The site on this bacterial dihydrofolate reductase mixes two kinds of chemistry. Its helices and nearby loops carry arginines and lysines interspersed with leucines and prolines, while its strands present small nonpolar side chains beside a histidine and a tyrosine. A binder has to cover the nonpolar surface while accommodating the charges around it. All structures and binding outcomes here are computed predictions, and none comes from an assay.

Target sequence: MKPKIAIIAAVAPGGIIGSENRMPWYIPRDLKNFRRITSGHPVIMGRKTFESLRSRALPNRKNIVITRDLNYKAFNCEVTHSLEEAIEISINTDRIFIIGGGQLYAAAIQLADEIYLTQIENQNHTGTLFDSFWGDTFFPEINELEWKIVHRGRPFVAASKILHSNLKKHTGLYLRYLKYVRTSKEKK

Starting 65-residue minibinder: MEEWILIFSYESKSGIVYLLFKNEDGTEFLFFRYDDNNPDLDDDELEEVRFATLEQALKYIKAIQ

This is the structural model for those sequences.
């Protein structure tokens, strides 16, 4: 039986997921949610995402790193060289998670069954915190003809650290959890 | 969406972060404590507590420092 392929991501206004190989934020509540959702399931990530986690495997999960570098070593991880290979070694589970980054999200959204999305908003709804100046890596467009929301959480404030030079160090950001499922099984 | 106002922010020398927010009308207070040094995805270090009054929040914060 094939596992469901799920994407999990935190996304700021404008689709921003990163800047200069880093997330522009640190949000402990979202890390807790991420752990809760992914624990016990294989996680698939690109090399840059792995390195942003300080090159440490996430505990209680099979960690799979995708890289074109044939000599890359990742302690306590499986190293693969394509998304297809990473999925093939993850088949003994009901669900696998794609955890980033941007190129991997763009490839994975074509074949994923589910999206777990943390929608991040700033405290005052201005959006200026996360405009194009603040990020260079983006989540792919979620096509409403192919995806529907099956869970829409209420927004809440979460303790946050902003990791960009002109912002306050510690503050609150508003988060909303969303879950999308693919609306139809389109044949290709 | 109701705006939350940061009242208090403190980071200890060991990197533990303490935050206190109030809602716009001052009827609810939201406290957070977490470890900022270790952005590891092990999440047992986040604490979130709600209070009805500032006095309750400050008493709690004083007791845990």
């Amino acid at each position: 039986m094939k596992p469901k392929i799920a994407i999990i991501a935190a996304v700021a206004p404008g689709g921003i997921i990163g800047s200069e190989n880093r997330m522009p934020w640190y949000i402990p509540r979202d890390l807790k949610n991420f752990r809760r959702i992914t624990s016990g399931h294989p996680v698939i990530m690109g090399r840059k995402t792995f390195e942003s986690l300080r090159s440490r495997a996430l505990p209680n999960r099979k960690n799979i790193v995708i890289t074109r570098d044939l000599n890359y070593k990742a302690f306590n991880c499986e190293v693969t060289h394509s998304l297809e290979e990473a999925i093939e070694i993850s088949i003994n589970t009901d669900r696998i998670f794609i955890i980033g980054g941007g190129q991997l999200y763009a490839a994975a959204i074509q074949l994923a069954d589910e999206i777990y999305l943390t929608q991040i908003e700033n405290q005052n709804h201005t959006g200026t915190l996360f405009d194009s100046f603040w990020g260079d890596t983006f989540f792919p467009e979620i096509n409403e003809l192919e995806w529907k929301i099956v869970h829409r959480g209420r927004p809440f404030v979460a303790a946050s650290k902003i990791l960009h030079s002109n912002l306050k160090k510690h503050t609150g950001l508003y988060l909303r959890y969303l879950k999308y499922v693919r609306t139809s099984k389109e044949k290709k | 969406m109701e705006e939350w106002i940061l009242i208090f922010s403190y980071e200890s020398k060991s990197g533990i972060v303490y935050l206190l927010f109030k809602n716009e009308d001052g009827t609810e207070f939201l406290f957070f404590r977490y470890d900022d040094n270790n952005p590891d995805l092990d999440d047992d270090e986040l604490e979130e507590v709600r209070f009805a009054t500032l006095e309750q929040a400050l008493k709690y914060i004083k007791a845990i420092q």

Every replacement is in the binder. Each variant is made from, and compared with, the best design so far, called the incumbent.

## Ser9Glu

The Ser9Glu variant is classed as affinity-enhancing in the prediction. Ser9, on the binder's first strand, only grazes the target's His170, whereas the longer glutamate lies against it. The added contact plausibly accounts for the gain, although the binder's Glu11 loses its hydrogen bond to the same histidine. Glu9 enters the incumbent.

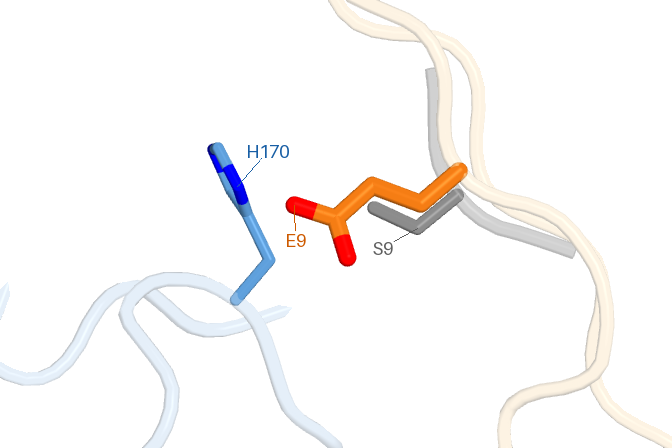
Ser9Glu beside the target's His170, with the old side chain gray, the new one orange and the target blue. In every panel, a dashed line is a polar contact in that particular model; a bond that most other predictions lack is treated as absent in the text.

## Leu41Pro and Asp42Ser

Against the incumbent, the Leu41Pro and Asp42Ser variant roughly ties on predicted affinity. In this binder loop, Leu41 rests on the target's Pro28, while proline meets the target's Leu31 and Lys32 instead. Position 42 stays marginal, brushing the target's Arg35 before and its Lys32 as well afterward. The binder's Asp40 gains a salt bridge to the target's Arg61, but the rearrangement brings no net benefit, and neither replacement is kept.

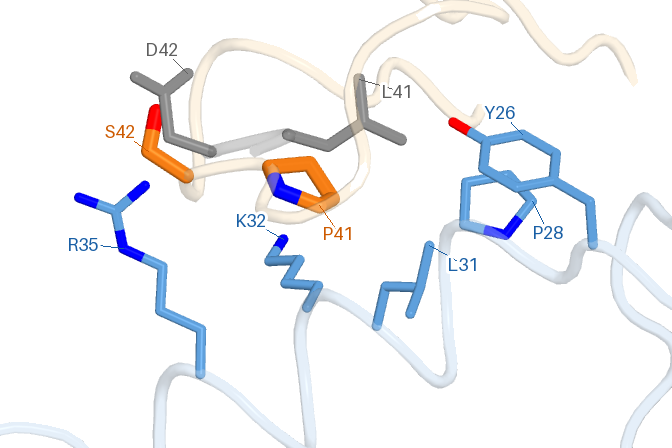
Leu41Pro and Asp42Ser with the target's Tyr26, Pro28, Leu31, Lys32 and Arg35.

## Glu3Lys and Trp4Gln

When Glu3Lys and Trp4Gln are applied, binding is expected to weaken. Glu3 only skims the target's Gln123 and Asn124. Trp4, on the first strand, does more: its backbone hydrogen-bonds to the target's Gln123, and it covers the target's Val157 and hydrogen-bonds to its Tyr174. The variant cannot be placed reliably on the target. Losing the indole ring is a plausible cause, but the charge reversal is not separated from it. The incumbent stays.

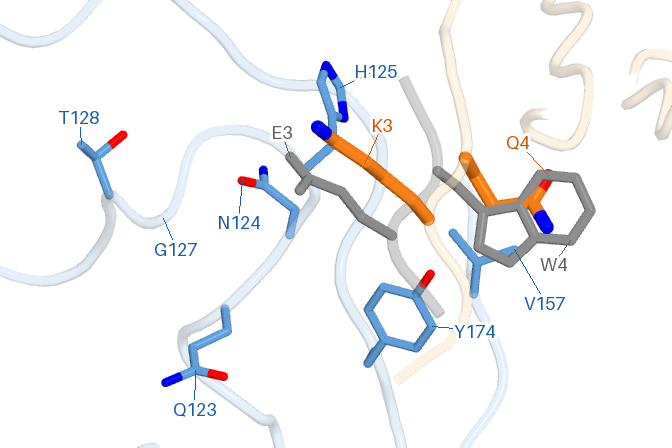
Glu3Lys and Trp4Gln near target residues including Gln123, Asn124, Val157 and Tyr174.

## Leu6Gln

Leu6Gln is predicted to be strongly affinity-reducing. Leu6, also on the first strand, makes only glancing contact with the target's His170, yet the glutamine variant has no dependable bound arrangement. So light a contact does not explain so large a loss. The leucine may support the binder's own sheet, and it is retained.

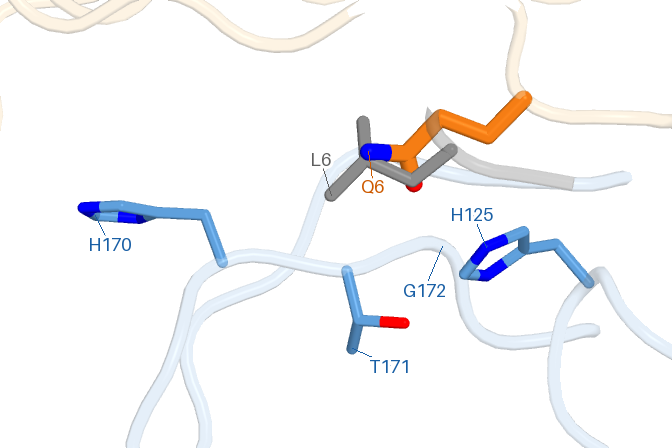
Leu6Gln near the target's His125, His170, Thr171 and Gly172.

## Met1Lys and Trp4Val

Against the incumbent, the Met1Lys and Trp4Val variant loses on computed affinity. Lysine keeps methionine's contacts with the target's Pro155 and Tyr174 and adds a salt bridge to its Glu121. Valine preserves the backbone bond to the target's Gln123 and contact with its Val157, but loses the hydrogen bond to its Tyr174. The binder's Glu3 also engages the target's Asn124. These gains may fail to offset the missing indole, though neither replacement is isolated. Both are dropped.

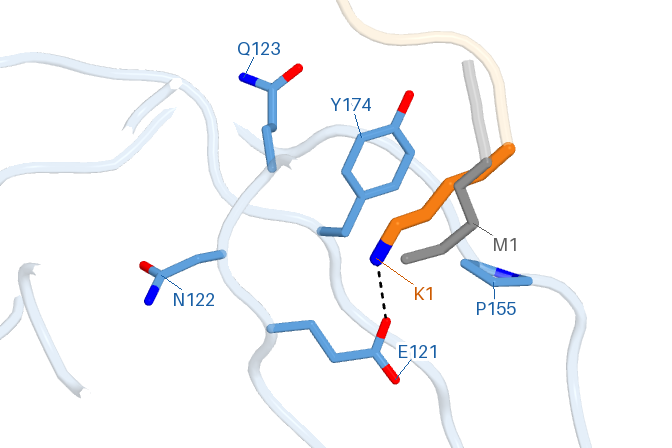
Met1Lys, from the variant that also carries Trp4Val, near the target's Glu121, Pro155 and Tyr174.

## Leu6Asn

With Leu6Asn, the modelled hold on the target weakens. Asparagine brushes the target's His170 just as leucine does, so the contacts offer no explanation. Both amides tried here fare worse than leucine, which suggests that this strand position needs nonpolar character. Leu6 stays.

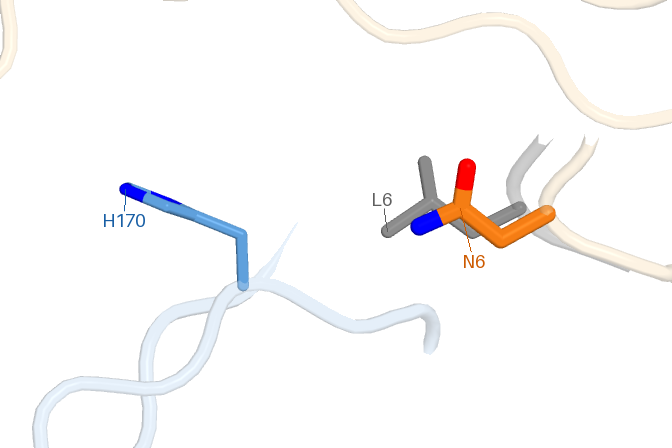
Leu6Asn beside the target's His170.

## Leu6Gln and Asp35Asn

Leu6Gln combined with Asp35Asn is classed as affinity-reducing in the prediction. Gln6 exchanges leucine's faint contact with the target's His170 for a hydrogen bond to its Thr171. Position 35, on the binder's third strand, grazes the target's Tyr26 before and after. The binder's Glu11 regains its bond to the target's His170, while Trp4 now bonds to the target's Tyr174 through the backbone instead. The loss is smaller than with Leu6Gln alone, but the new polar contacts apparently cannot substitute for leucine. The incumbent is unchanged.

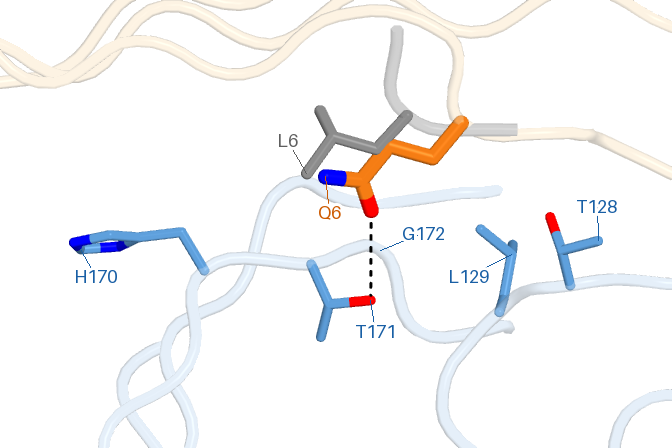
Leu6Gln, from the variant that also carries Asp35Asn, near target residues including His170, Thr171 and Gly172.

## Asp35Asn

Against the incumbent, Asp35Asn alone about ties on predicted affinity. A marginal contact with the target's Tyr26 becomes a backbone hydrogen bond, which requires no particular side chain. The charge here appears to matter little, pointing to Leu6Gln as the liability in the preceding pair. Asp35 is kept.

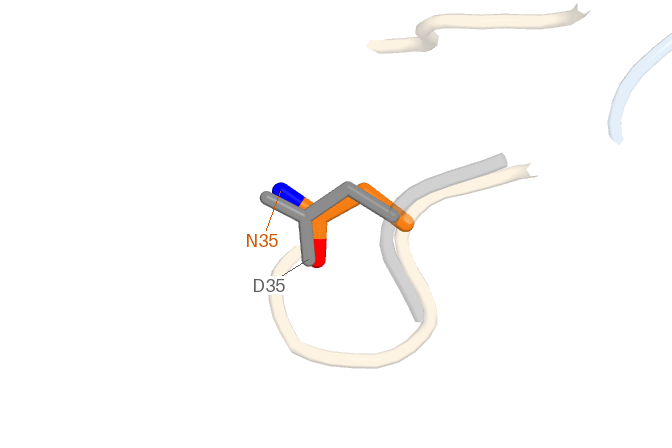
Asp35Asn, with no target residue close enough to be drawn.

## Trp4Phe and Glu48Lys

When Trp4Phe and Glu48Lys are applied, binding is expected to weaken sharply. Phenylalanine lacks the indole NH that could serve the hydrogen bond to the target's Tyr174. Glu48, on the binder's fourth strand, lies against the target's Arg29 and forms a salt bridge with it, so lysine would bring like charges together. No trustworthy complex emerges, and either replacement could be responsible. Neither is carried forward.

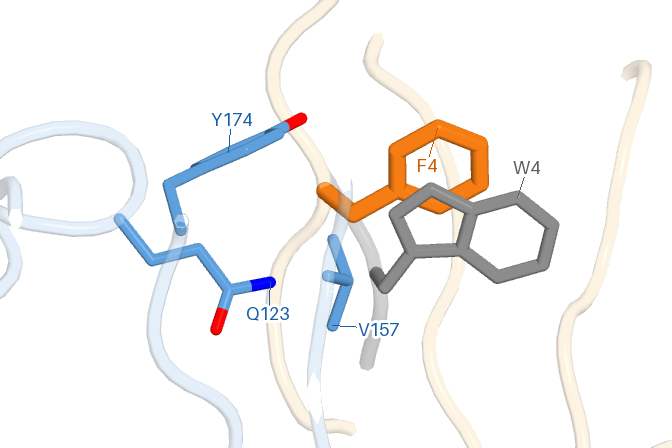
Trp4Phe, from the variant that also carries Glu48Lys, with the target's Gln123, Val157 and Tyr174.

## Glu9Ala

Glu9Ala is predicted to be essentially affinity-neutral. Alanine sits against the target's His170 as glutamate does. The earlier gain over serine therefore seems to need neither charge nor length, and may reflect simple nonpolar contact with the ring. With no advantage to alanine, the incumbent keeps Glu9.

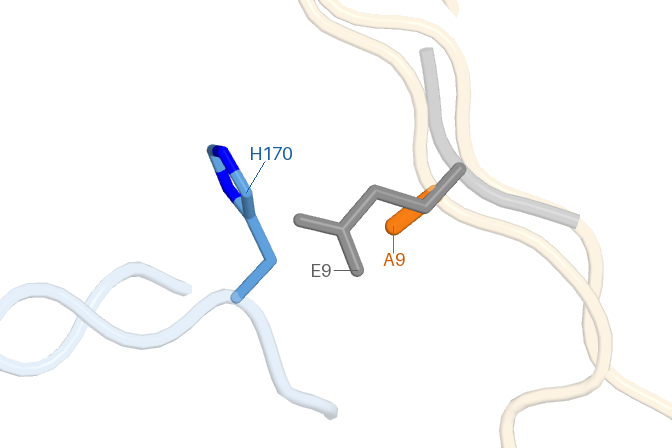
Glu9Ala beside the target's His170.

## Glu9Ala and Glu48Lys

Against the incumbent, the Glu9Ala and Glu48Lys variant loses heavily on computed affinity. The incumbent's contacts with the target's His170 and Arg29 give way to an uncertain binding arrangement. Because Glu9Ala alone is tolerated, Glu48Lys is the likely cause, turning an attraction to the arginine into a repulsion. The pair is discarded.

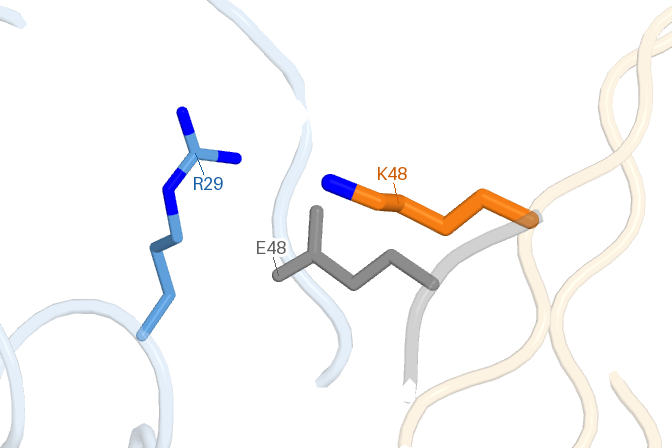
Glu48Lys, from the variant that also carries Glu9Ala, beside the target's Arg29.

## Glu48Tyr

With Glu48Tyr, the modelled interaction becomes much weaker. Tyrosine could in principle stack against the target's Arg29, but it cannot reproduce glutamate's salt bridge, and the variant finds no convincing placement. Since an uncharged residue also does badly, repulsion cannot be the whole explanation at this position, and the carboxylate itself appears important. Glu48 remains.

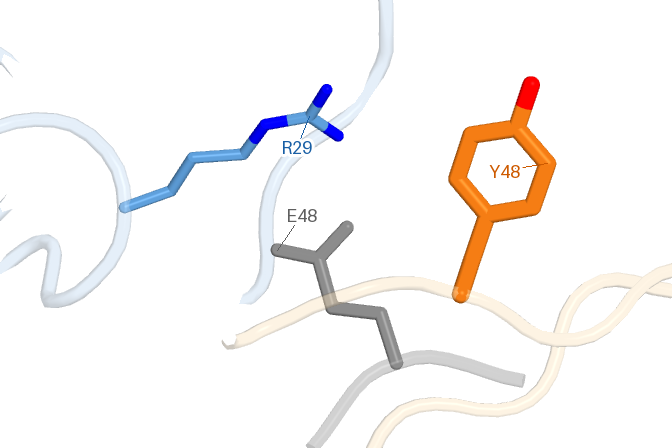
Glu48Tyr beside the target's Arg29.

## Asp36Glu and Pro39Leu

The Asp36Glu and Pro39Leu pair is classed as affinity-enhancing in the prediction. Both lie in the loop after the binder's third strand. Glutamate preserves aspartate's salt bridge to the target's Lys161. Pro39 only skims the target's Leu31 and Arg56, whereas leucine settles against its Leu53 and Arg54, a reasonable fit for a nonpolar side chain.

Elsewhere, the binder's Glu11 gains a salt bridge to the target's Lys161 and a hydrogen bond to its His170, while Glu9 loses contact with that histidine. The binder's Asp40 meets the target's Arg35. Credit cannot be divided between the replacements, and both enter the incumbent.

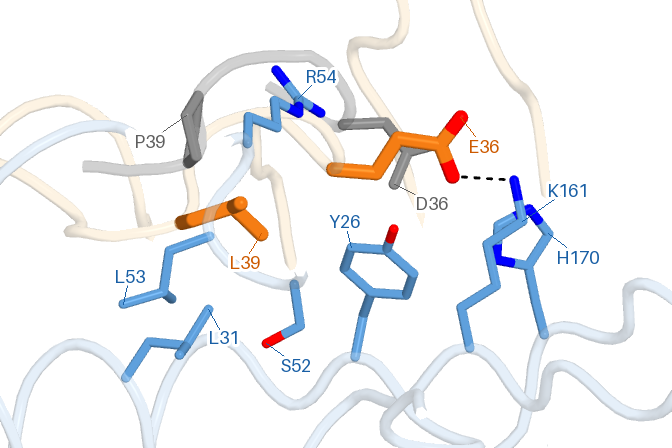
Asp36Glu and Pro39Leu with target residues including Leu53, Arg54, Lys161 and His170.

## Leu41Pro

Against the new incumbent, Leu41Pro wins on predicted affinity. Leucine here touches the target's Pro28, Leu31 and Lys32, and proline keeps only the latter two. The binder's Asp40 also loses contact with the target's Pro59, so added contact does not explain the gain. Proline may stiffen the loop in a suitable shape. Its earlier tie came with Asp42Ser and before the changes at 36 and 39, and either difference could matter. Pro41 is carried forward.

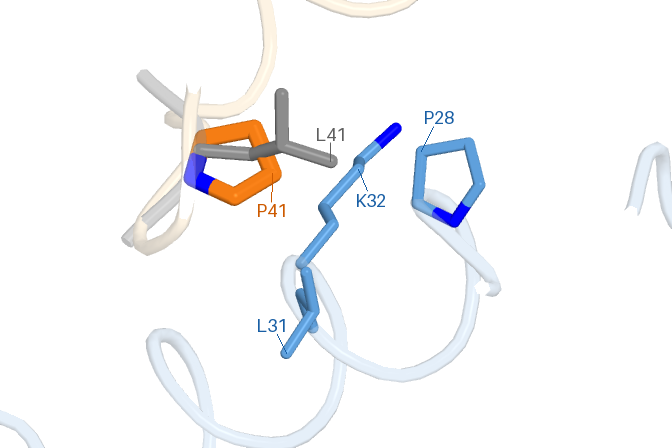
Leu41Pro with the target's Pro28, Leu31 and Lys32.

## Tyr34Phe and Asn37Tyr

When Tyr34Phe and Asn37Tyr are applied, binding is expected to strengthen. On the third strand, phenylalanine keeps tyrosine's contacts with the target's Tyr26, Pro28 and Ala159, a largely nonpolar patch where the hydroxyl seems dispensable. Tyr37 keeps asparagine's backbone hydrogen bond to the target's Arg54. The binder's Glu9 takes over from Glu11 in bonding to the target's His170, and the binder's Leu19 leaves the target's Ala159. These shifts give no clear reason for the gain, and neither replacement is isolated. Both join the incumbent.

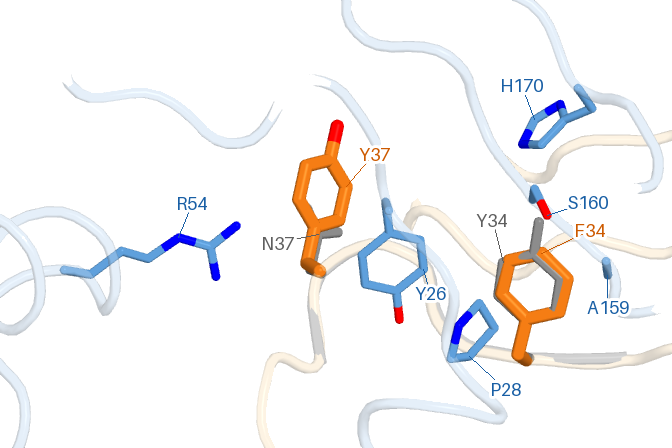
Tyr34Phe and Asn37Tyr with target residues including Tyr26, Pro28, Arg54 and Ala159.

## Trp4Gln

Trp4Gln alone is predicted to be strongly affinity-reducing. Glutamine retains the backbone bond to the target's Gln123 and contact with its Val157, but loses the hydrogen bond to its Tyr174. This isolates a cost at position 4, consistent with the earlier variants that remove tryptophan. The indole probably matters for both its broad surface and its hydrogen bond. Trp4 stays.

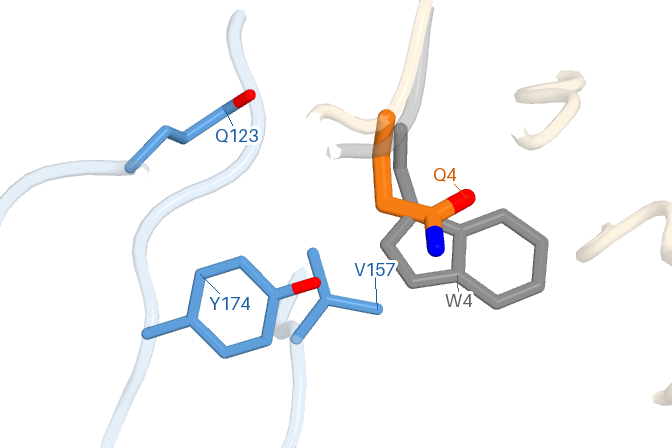
Trp4Gln with the target's Gln123, Val157 and Tyr174.

## What the target asks of a binder

The best design overall carries Ser9Glu, Tyr34Phe, Asp36Glu, Asn37Tyr, Pro39Leu and Leu41Pro. It is predicted to bind far better than the starting design, and its interface is modelled with confidence.

Final sequence: MEEWILIFEYESKSGIVYLLFKNEDGTEFLFFRFDEYNLDPDDDELEEVRFATLEQALKYIKAIQ

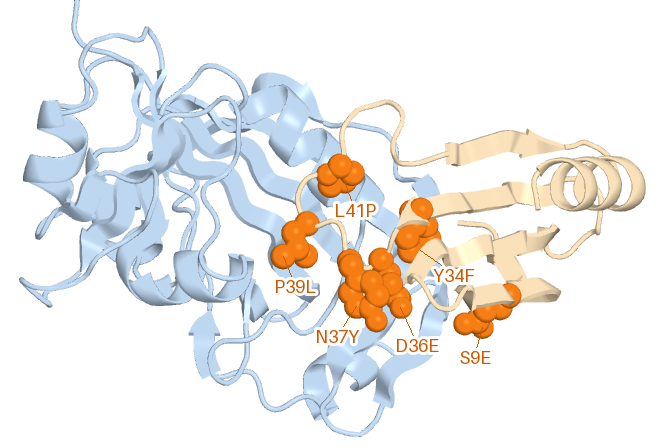
The final complex, with the target pale blue, the binder pale orange and side chains that differ from the start shown as orange spheres.

On the target's strands, the predictions favor tryptophan at binder position 4, against the target's Val157 and Tyr174, and nonpolar leucine at binder position 6. Binder position 9 accepts glutamate or alanine beside the target's His170. An aromatic ring at binder position 34 spans the target's Tyr26, Pro28 and Ala159, while the binder's Val17, Leu19, Phe21 and Phe32, never varied, supply further nonpolar contact.

Facing the basic residues, the predictions most clearly favor glutamate at binder position 48, opposite the target's Arg29. The best model also pairs the binder's Glu36 with the target's Lys161, its Asp40 with the target's Arg35 and Arg61, and its Asp42 with that same Arg35. Within this acidic loop, the favored combination has Tyr37, with Leu39 against the target's Leu53 and Arg54 and Pro41 against the target's Leu31 and Lys32.

The predictions argue against smaller residues at binder position 4, amides at position 6, and lysine or tyrosine at position 48, even when a variant offers a new hydrogen bond or salt bridge in exchange.